Interviewer: The target is the Listeria UPF0178 protein MAQA_12711: MPKIIVDADACPVKEEIKSLAQMFHLEVIYVASYNHFGKNRVDEHWIYVDTEKEAADLRIVNVSEKGDIVITQDIGLASMLLSKCTVFSNRGEIYQDEMMTLLLEQRESRAKARRRGEYGKGPKAMTEKDRQIFKQNLEQFLTKLKFLGVDDQ

The starting minibinder is: SREERKERFFERQLGLARKAARKGLREGWSEEEQRAAMEAFKEIFISEFKQKFGEPPDPEETKREFDKEFEEWRRKRNQ

Co-folded model of the target and the binder:
């Protein structure tokens, strides 16, 4: 069975991930910067990285193996992992190769707008409905994986 | 057409259920385990069909086709 690897610094659905991992008997690894040290539970596997930019991304790439599941909002990290991993957003959507170019272009357009001083609204806060959608989507994927195995997804 | 897309989606999802049934035969799953797998695939199909097409699939056809897959598994297990 695969591991679940969580880009944990900004992940609002850790409880949902933990609940499903327990249900399916999967290992979870949380990767976070030291700025978030102290909030882990004793029954959780956390890897802490230096505060350098992108240290968490490199660690996630290095600990992930073919067939593993990664949870992240980072489109750049997702694009690096799609060749070997299934990558979920924090809202329960699976990143696909065919959408990567568009998503990266949208991110660059927003970055250019910010450099011009054009600040838009940040992402909306997660609602309970959003958490249920994430949980449902991940659960459905894990159920198929359980009955089909990694190669048949 | 919309109806052709629904039929292809249905066939694809039944294909996954058949793959699970073949795995169950190879691994010697109990009847309870196989029934749980078929029910899980049926419920996932209903959910995904609703998301994709905005309406649920036909309930009688869905029941008939997934029951067929389970009975075929049972028949093969008893041979």
């Amino acid at each position: 069975m695969p591991k679940i690897i969580v880009d944990a610094d900004a992940c609002p659905v850790k409880e949902e991930i933990k609940s499903l991992a327990q249900m399916f008997h999967l290992e979870v690894i949380y990767v976070a910067s030291y700025n978030h040290f102290g909030k882990n539970r004793v029954d959780e596997h956390w890897i802490y990285v230096d505060t350098e930019k992108e240290a968490a991304d490199l660690r996630i790439v290095n600990v992930s193996e073919k067939g593993d599941i990664v949870i992240t909002q980072d489109i750049g990290l997702a694009s690096m992992l799609l060749s070997k991993c299934t990558v979920f957003s924090n809202r329960g959507e699976i990143y696909q190769d065919e959408m990567m170019t568009l998503l990266l272009e949208q991110r660059e357009s927003r970055a250019k707008a910010r450099r011009r001083g054009e600040y838009g609204k940040g992402p909306k806060a997660m609602t309970e409905k959003d958490r249920q959608i994430f949980k449902q989507n991940l659960e459905q994927f894990l159920t198929k994986l359980k009955f089909l195995g990694v190669d048949d997804q | 057409s919309r109806e052709e897309r629904k039929e292809r989606f249905f066939e694809r999802q039944l294909g996954l259920a058949r793959k699970a049934a073949r795995k169950g035969l190879r691994e010697g799953w109990s009847e309870e385990e196989q029934r749980a797998a078929m029910e899980a695939f049926k419920e996932i199909f209903i959910s995904e069909f609703k998301q994709k097409f905005g309406e649920p699939p036909d309930p009688e056809e869905t029941k008939r086709e997934f029951d067929k897959e389970f009975e075929e598994w049972r028949r093969k297990r008893n041979q």

Designer: Every structure and binding outcome here comes from prediction, and none from measurement.

Interviewer: The first round is Q13E, in the binder's first helix, where Q13 only grazes target K144. What happens?

Designer: The mutation is expected to enhance affinity. E13 forms a salt bridge with target K144, so a negative charge probably suits that lysine better than a neutral amide does. This variant becomes the parent, the design that further mutations build on.

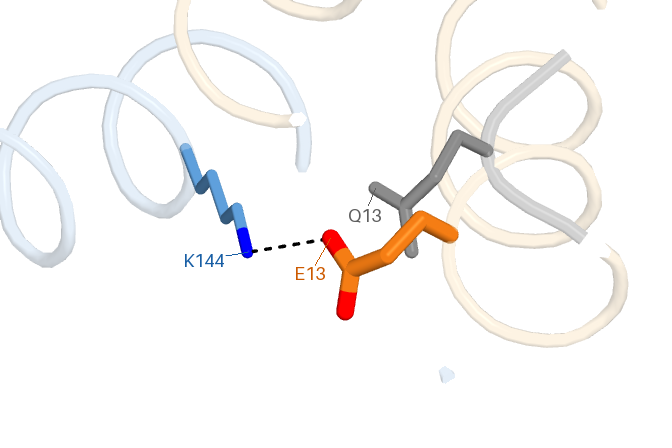
Q13E beside target K144, with the old side chain gray, the new one orange and the target blue. These views use one predicted model apiece and draw its polar contacts as dashes; the text follows the consensus of the predictions, so the two can differ.

Interviewer: E13W+W29V changes that glutamate and the binder's loop tryptophan, which rests against target F147. How does it fare?

Designer: It is expected to reduce affinity sharply, and no reliable bound arrangement emerges. Losing both a charge pair and a broad aromatic surface could explain this, though their effects can't be separated.

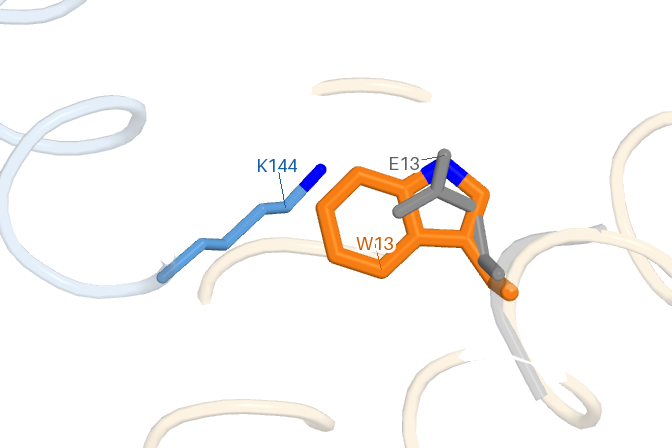
E13W near target K144, with the variant laid onto the parent's pose.

Interviewer: What about K19Q? In the first helix, K19 lightly brushes target L148 and D152.

Designer: Reduced affinity is expected. Q19 keeps a faint contact with target L148 but none with D152, which suggests that a positive charge near the aspartate is useful even without a steady salt bridge.

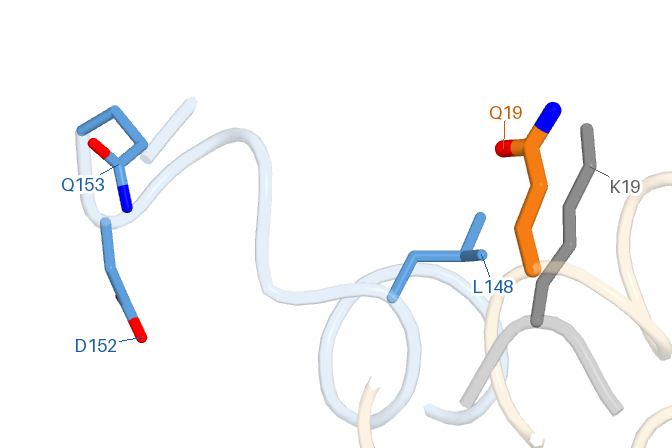
K19Q with target L148, D152 and Q153.

Interviewer: A36, in the binder's second helix, has no stable contact with the target. What does A36E do?

Designer: It is expected to enhance affinity, and it joins Q13E in the parent. E36 lies against target F147, probably because the carbon portion of its longer side chain reaches a ring that alanine cannot.

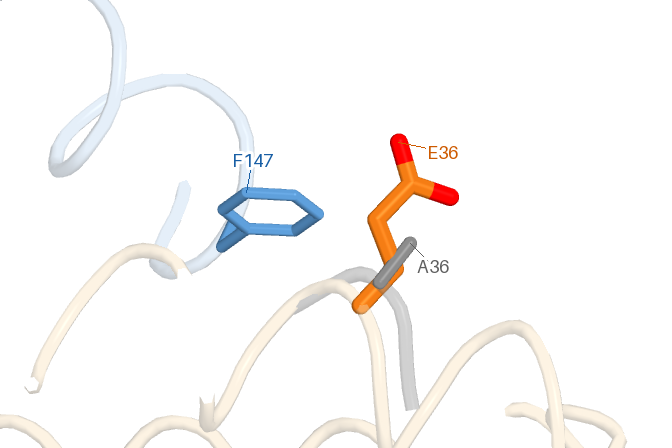
A36E with target F147.

Interviewer: In the first helix, A20 skims target F147 and L148. In the second, F41 presses against both and against target K144. What comes of A20V+F41S?

Designer: A large drop in affinity is expected, with no convincing placement of the binder. Serine probably empties the hydrophobic center of the interface, while valine may crowd its edge. Either could be responsible.

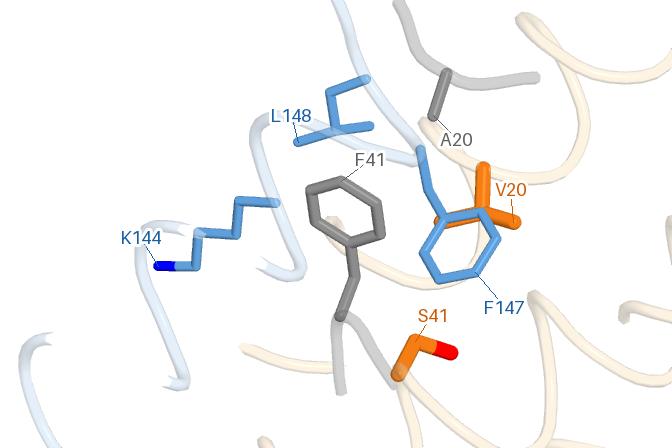
A20V+F41S with target K144, F147 and L148.

Interviewer: And K23Y, where the first-helix lysine lies against target L148?

Designer: That is expected to reduce affinity greatly. The prediction gives no dependable complex, so I can only infer that a rigid ring fits poorly where a flexible, charged chain sits.

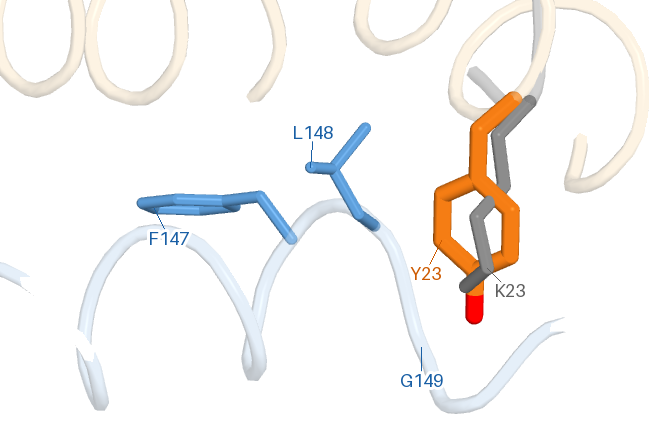
K23Y laid onto the parent's pose, with target F147, L148 and G149.

Interviewer: E7R reverses a charge in the first helix, at a position with no lasting target contact. What is the result?

Designer: Expected affinity is about the same, so the parent keeps E7. R7 finds no steady partner on the target either, which presumably explains the tolerance.

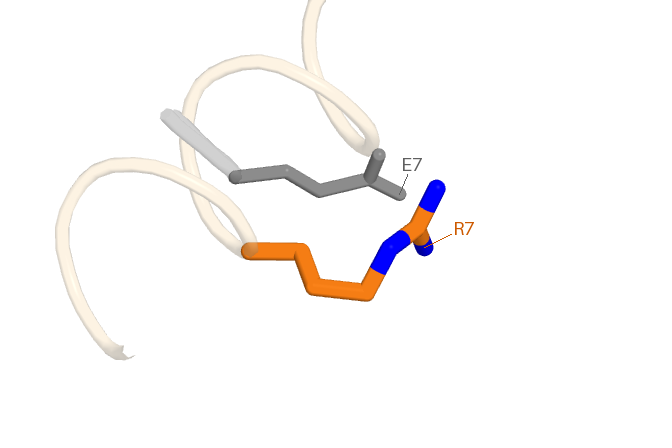
E7R, with no target residue close enough to draw.

Interviewer: How about A40V? In the parent's second helix, A40 just touches target T143 and F147.

Designer: It is expected to reduce affinity substantially. V40 packs against target T143, K144 and F147, while binder E43 gains a hydrogen bond to target Q140 and binder K52 meets target E98. But the binder loses the E48 salt bridge to target K144, the S47 hydrogen bond to target Q140 and the I44 contact with target T143. The branched side chain seems to push the helix out of position, so new contacts come at the cost of better ones.

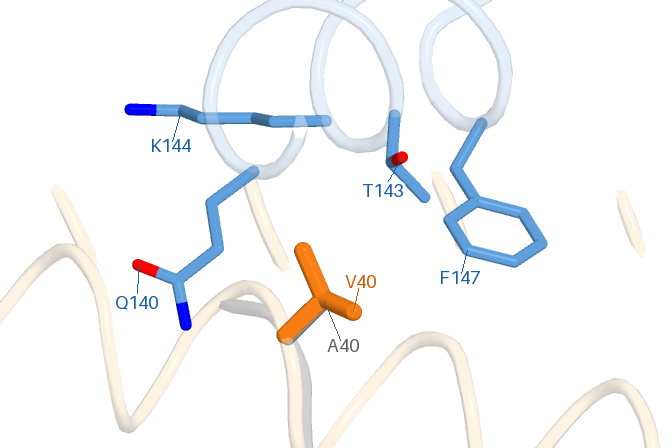
A40V with target Q140, T143, K144 and F147, the parent laid onto the new pose.

Interviewer: E36M+Q51D alters two second-helix residues. E36 sits against target F147, and Q51 hydrogen-bonds to target N137. What follows?

Designer: Affinity is expected to fall steeply. M36 only grazes target F147, and D51 loses the hydrogen bond, merely brushing target Q136. Aspartate is shorter than glutamine and lacks its amide donor, which may matter, but both positions give up contact.

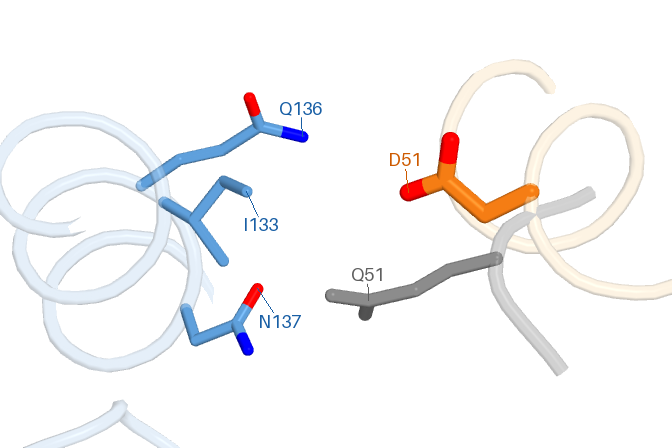
Q51D with target I133, Q136 and N137.

Interviewer: K68 is in the binder's third helix and makes no consistent target contact. What does K68R do?

Designer: It is expected to leave affinity essentially unchanged, and it isn't carried forward. Arginine preserves the charge and likewise stays out of the interface.

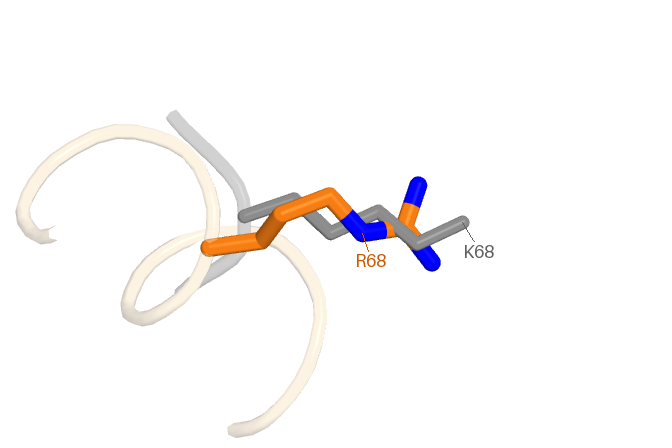
K68R, with no target residue near enough to show.

Interviewer: Take E33Y+A37M, in the second helix. E33 has no steady target partner, while A37 meets target F147.

Designer: Together they are expected to enhance affinity, and both enter the parent. Y33 and M37 each pack against target F147, plausibly burying more of its ring, though neither can be credited alone. Binder E36 also gains a salt bridge to target K146, and binder A20 settles against target L148 as binder K23 eases away from it.

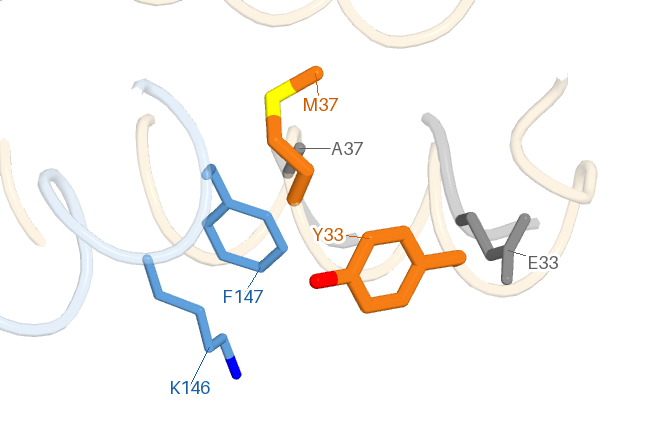
E33Y+A37M with target K146 and F147.

Interviewer: In the same helix, I44 nestles against target Q140, T143 and K144. How does I44S compare?

Designer: Much lower affinity is expected. S44 touches and hydrogen-bonds to target K144 but no longer packs against the other two. Binder A40 closes on target F147, while the binder loses A20's packing with target L148 and E36's bridge to target K146. A hydrogen bond apparently cannot replace isoleucine's nonpolar bulk.

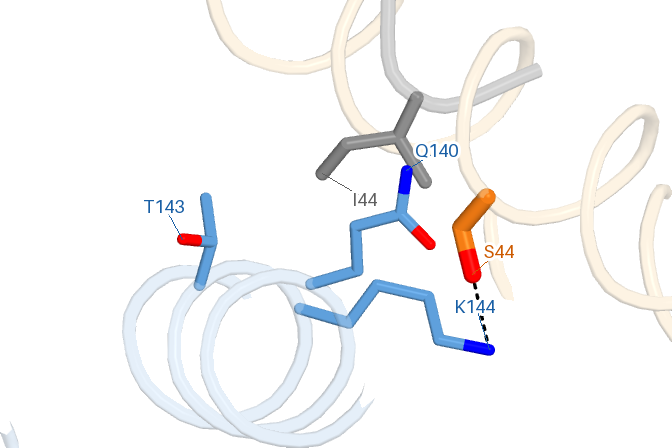
I44S with target Q140, T143 and K144.

Interviewer: A40S returns to the alanine that skims target T143 and F147. What happens with serine?

Designer: No real change in affinity is expected, and A40 stays. S40 makes the same light contacts. Set beside valine, this suggests that small size matters more here than polarity.

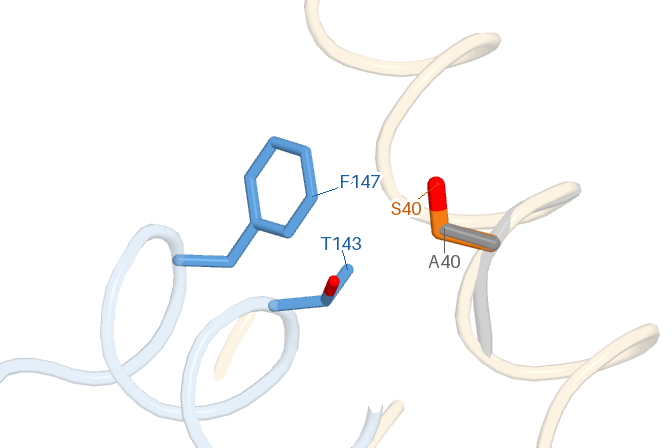
A40S with target T143 and F147.

Interviewer: Binder K23 now has only glancing contacts with target F147, L148, G149 and D152. What about K23A?

Designer: The mutation is expected to reduce affinity. A23 has no stable target contact, and the bridge from binder E36 to target K146 disappears. With both alanine and tyrosine faring worse, lysine's flexible reach or its charge probably contributes.

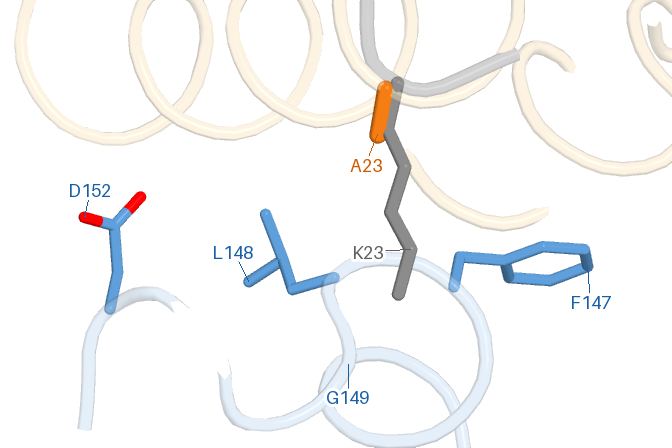
K23A with target F147, L148, G149 and D152.

Interviewer: Y33F+F41R changes two binder rings that lie against target F147, with F41 also meeting target K144 and L148. Where does that lead?

Designer: To a severe expected loss of affinity, without a trustworthy bound pose. I suspect the charge placed in a hydrophobic center more than the missing hydroxyl. Both variants that replace F41 fare badly, but each carries another mutation.

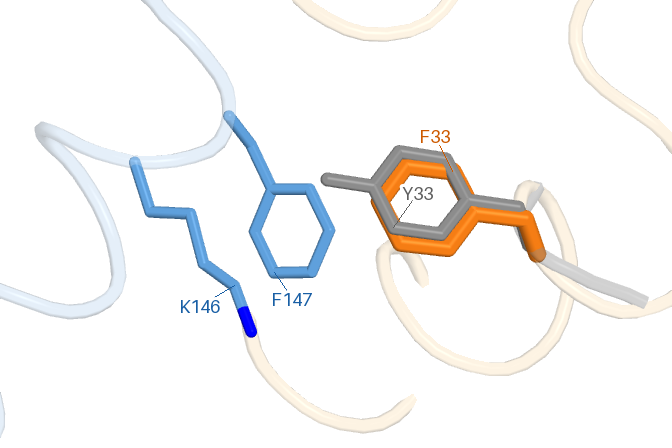
Y33F laid onto the parent's pose, with target K146 and F147.

Interviewer: And M37R+Q51D? M37 rests on target F147, and Q51 has its hydrogen bond to target N137.

Designer: This pair is expected to reduce affinity drastically, and the binder's placement is uncertain. Arginine may suit the nonpolar patch poorly, especially near the target's lysines. However, Q51D also appears in the earlier unfavorable pair, so M37R can't take sole blame.

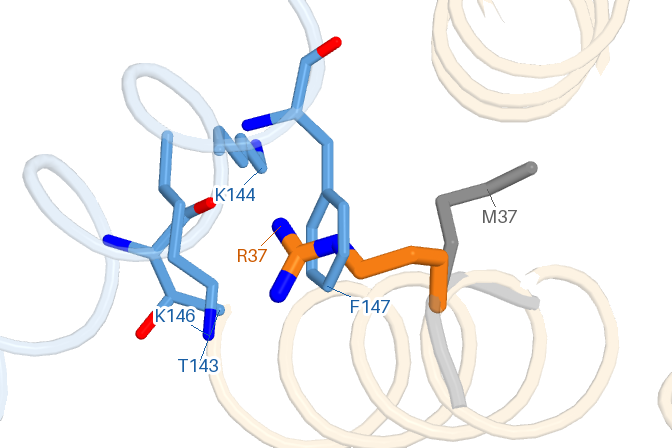
M37R laid onto the parent's pose, with target T143, K144, K146 and F147.

Interviewer: K19R+R26V is in the first helix. Both original residues brush target D152, and K19 also grazes target L148. What is predicted?

Designer: Affinity is expected to hold roughly level, so the parent stands. R19 packs against target L148 and D152 and hydrogen-bonds to the latter's backbone, while V26 has no steady contact. A gain may offset a loss, or neither may matter much.

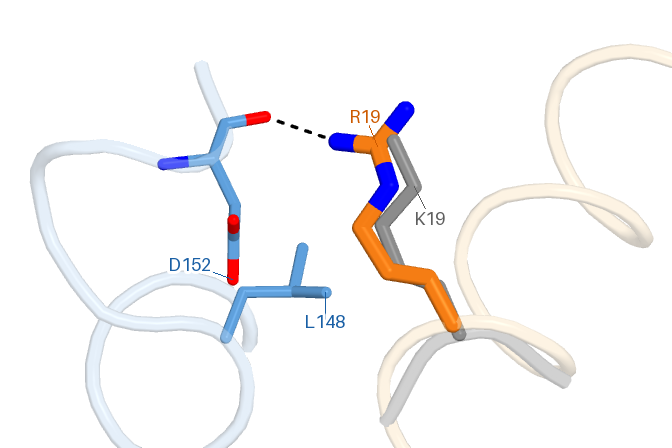
K19R with target L148 and D152.

Interviewer: S47, in the binder's second helix, hydrogen-bonds to target Q136 and Q140. What does S47G do?

Designer: It is expected to reduce affinity. G47 holds no contact with the target, and binder Q51 loses its bond to target N137 too. Removing the hydroxyl probably loosens this polar cluster, and glycine may also destabilize the helix.

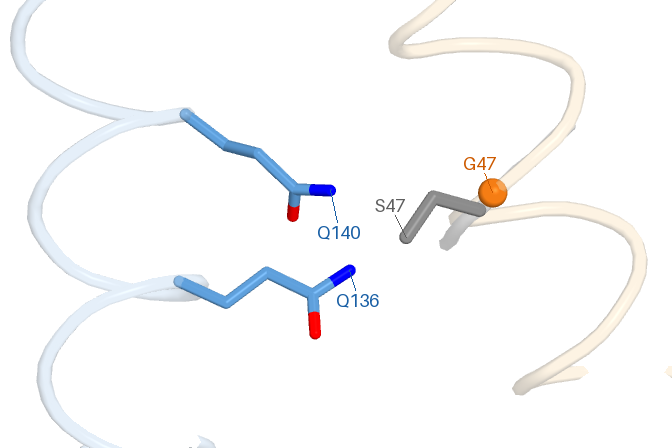
S47G with target Q136 and Q140.

Interviewer: S47R+Q51L replaces both binder residues that bond to target Q136, N137 and Q140. How does it fare?

Designer: Lower affinity is expected. R47 hydrogen-bonds to all three, while L51 has no steady contact. Binder E48 adds packing and a hydrogen bond with target Q140, and binder A20 packs against target F147. These contacts don't readily explain the decline, though losing Q51 or immobilizing a long arginine might contribute.

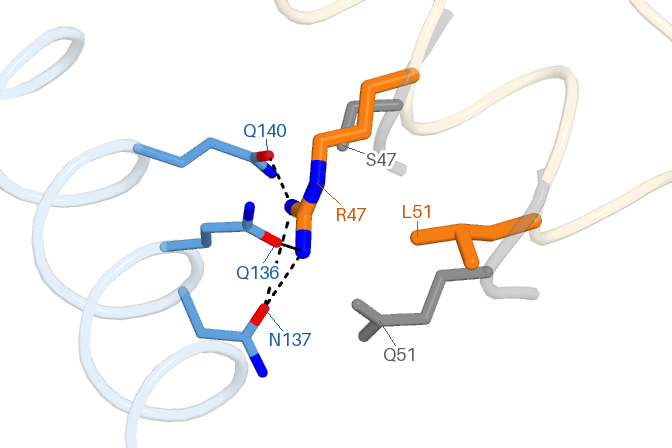
S47R+Q51L with target Q136, N137 and Q140.

Interviewer: Which design comes out best overall?

Designer: The one carrying Q13E+E33Y+A36E+A37M. That combination is expected to enhance affinity greatly over the start, and its interface is predicted with confidence.

Its sequence is: SREERKERFFERELGLARKAARKGLREGWSEEYQREMMEAFKEIFISEFKQKFGEPPDPEETKREFDKEFEEWRRKRNQ

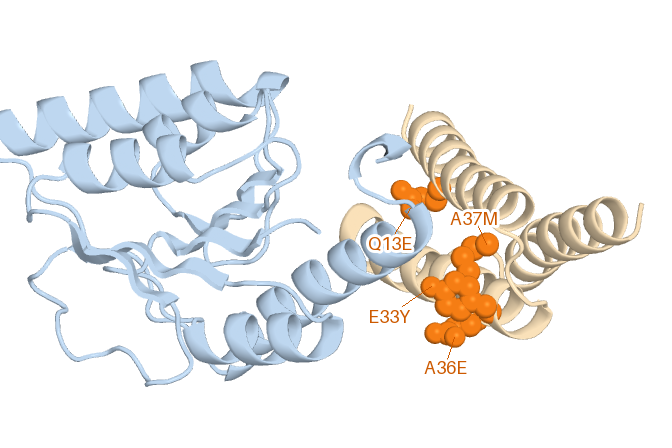
The whole final complex, with the target pale blue, the binder pale orange and side chains that differ from the start as orange spheres.

Interviewer: What does this target want from a binder?

Designer: The predictions favor hydrophobic cover for target F147 and L148. Binder W29, Y33, M37 and the stem of E36 surround the phenylalanine, binder L16 and A20 meet the leucine, and the ring of binder F41 spans both. Beside them, binder I44 supplies nonpolar bulk against target Q140, T143 and K144.

Around that center, they favor matched charges and hydrogen bonds. Acidic binder E13 and E48 pair with target K144, and binder E36 with target K146. Polar binder S47 and Q51 engage target Q136, N137 and Q140, while long, positive side chains seem to suit binder positions 19 and 23, near target D152.

They also favor a small residue at binder position 40, where alanine or serine fits and valine appears to shift the interface. They argue against shrinking binder I44, stripping side chains from the polar rim or, on the evidence of paired mutations, putting serine or arginine in place of the large hydrophobic residues around target F147.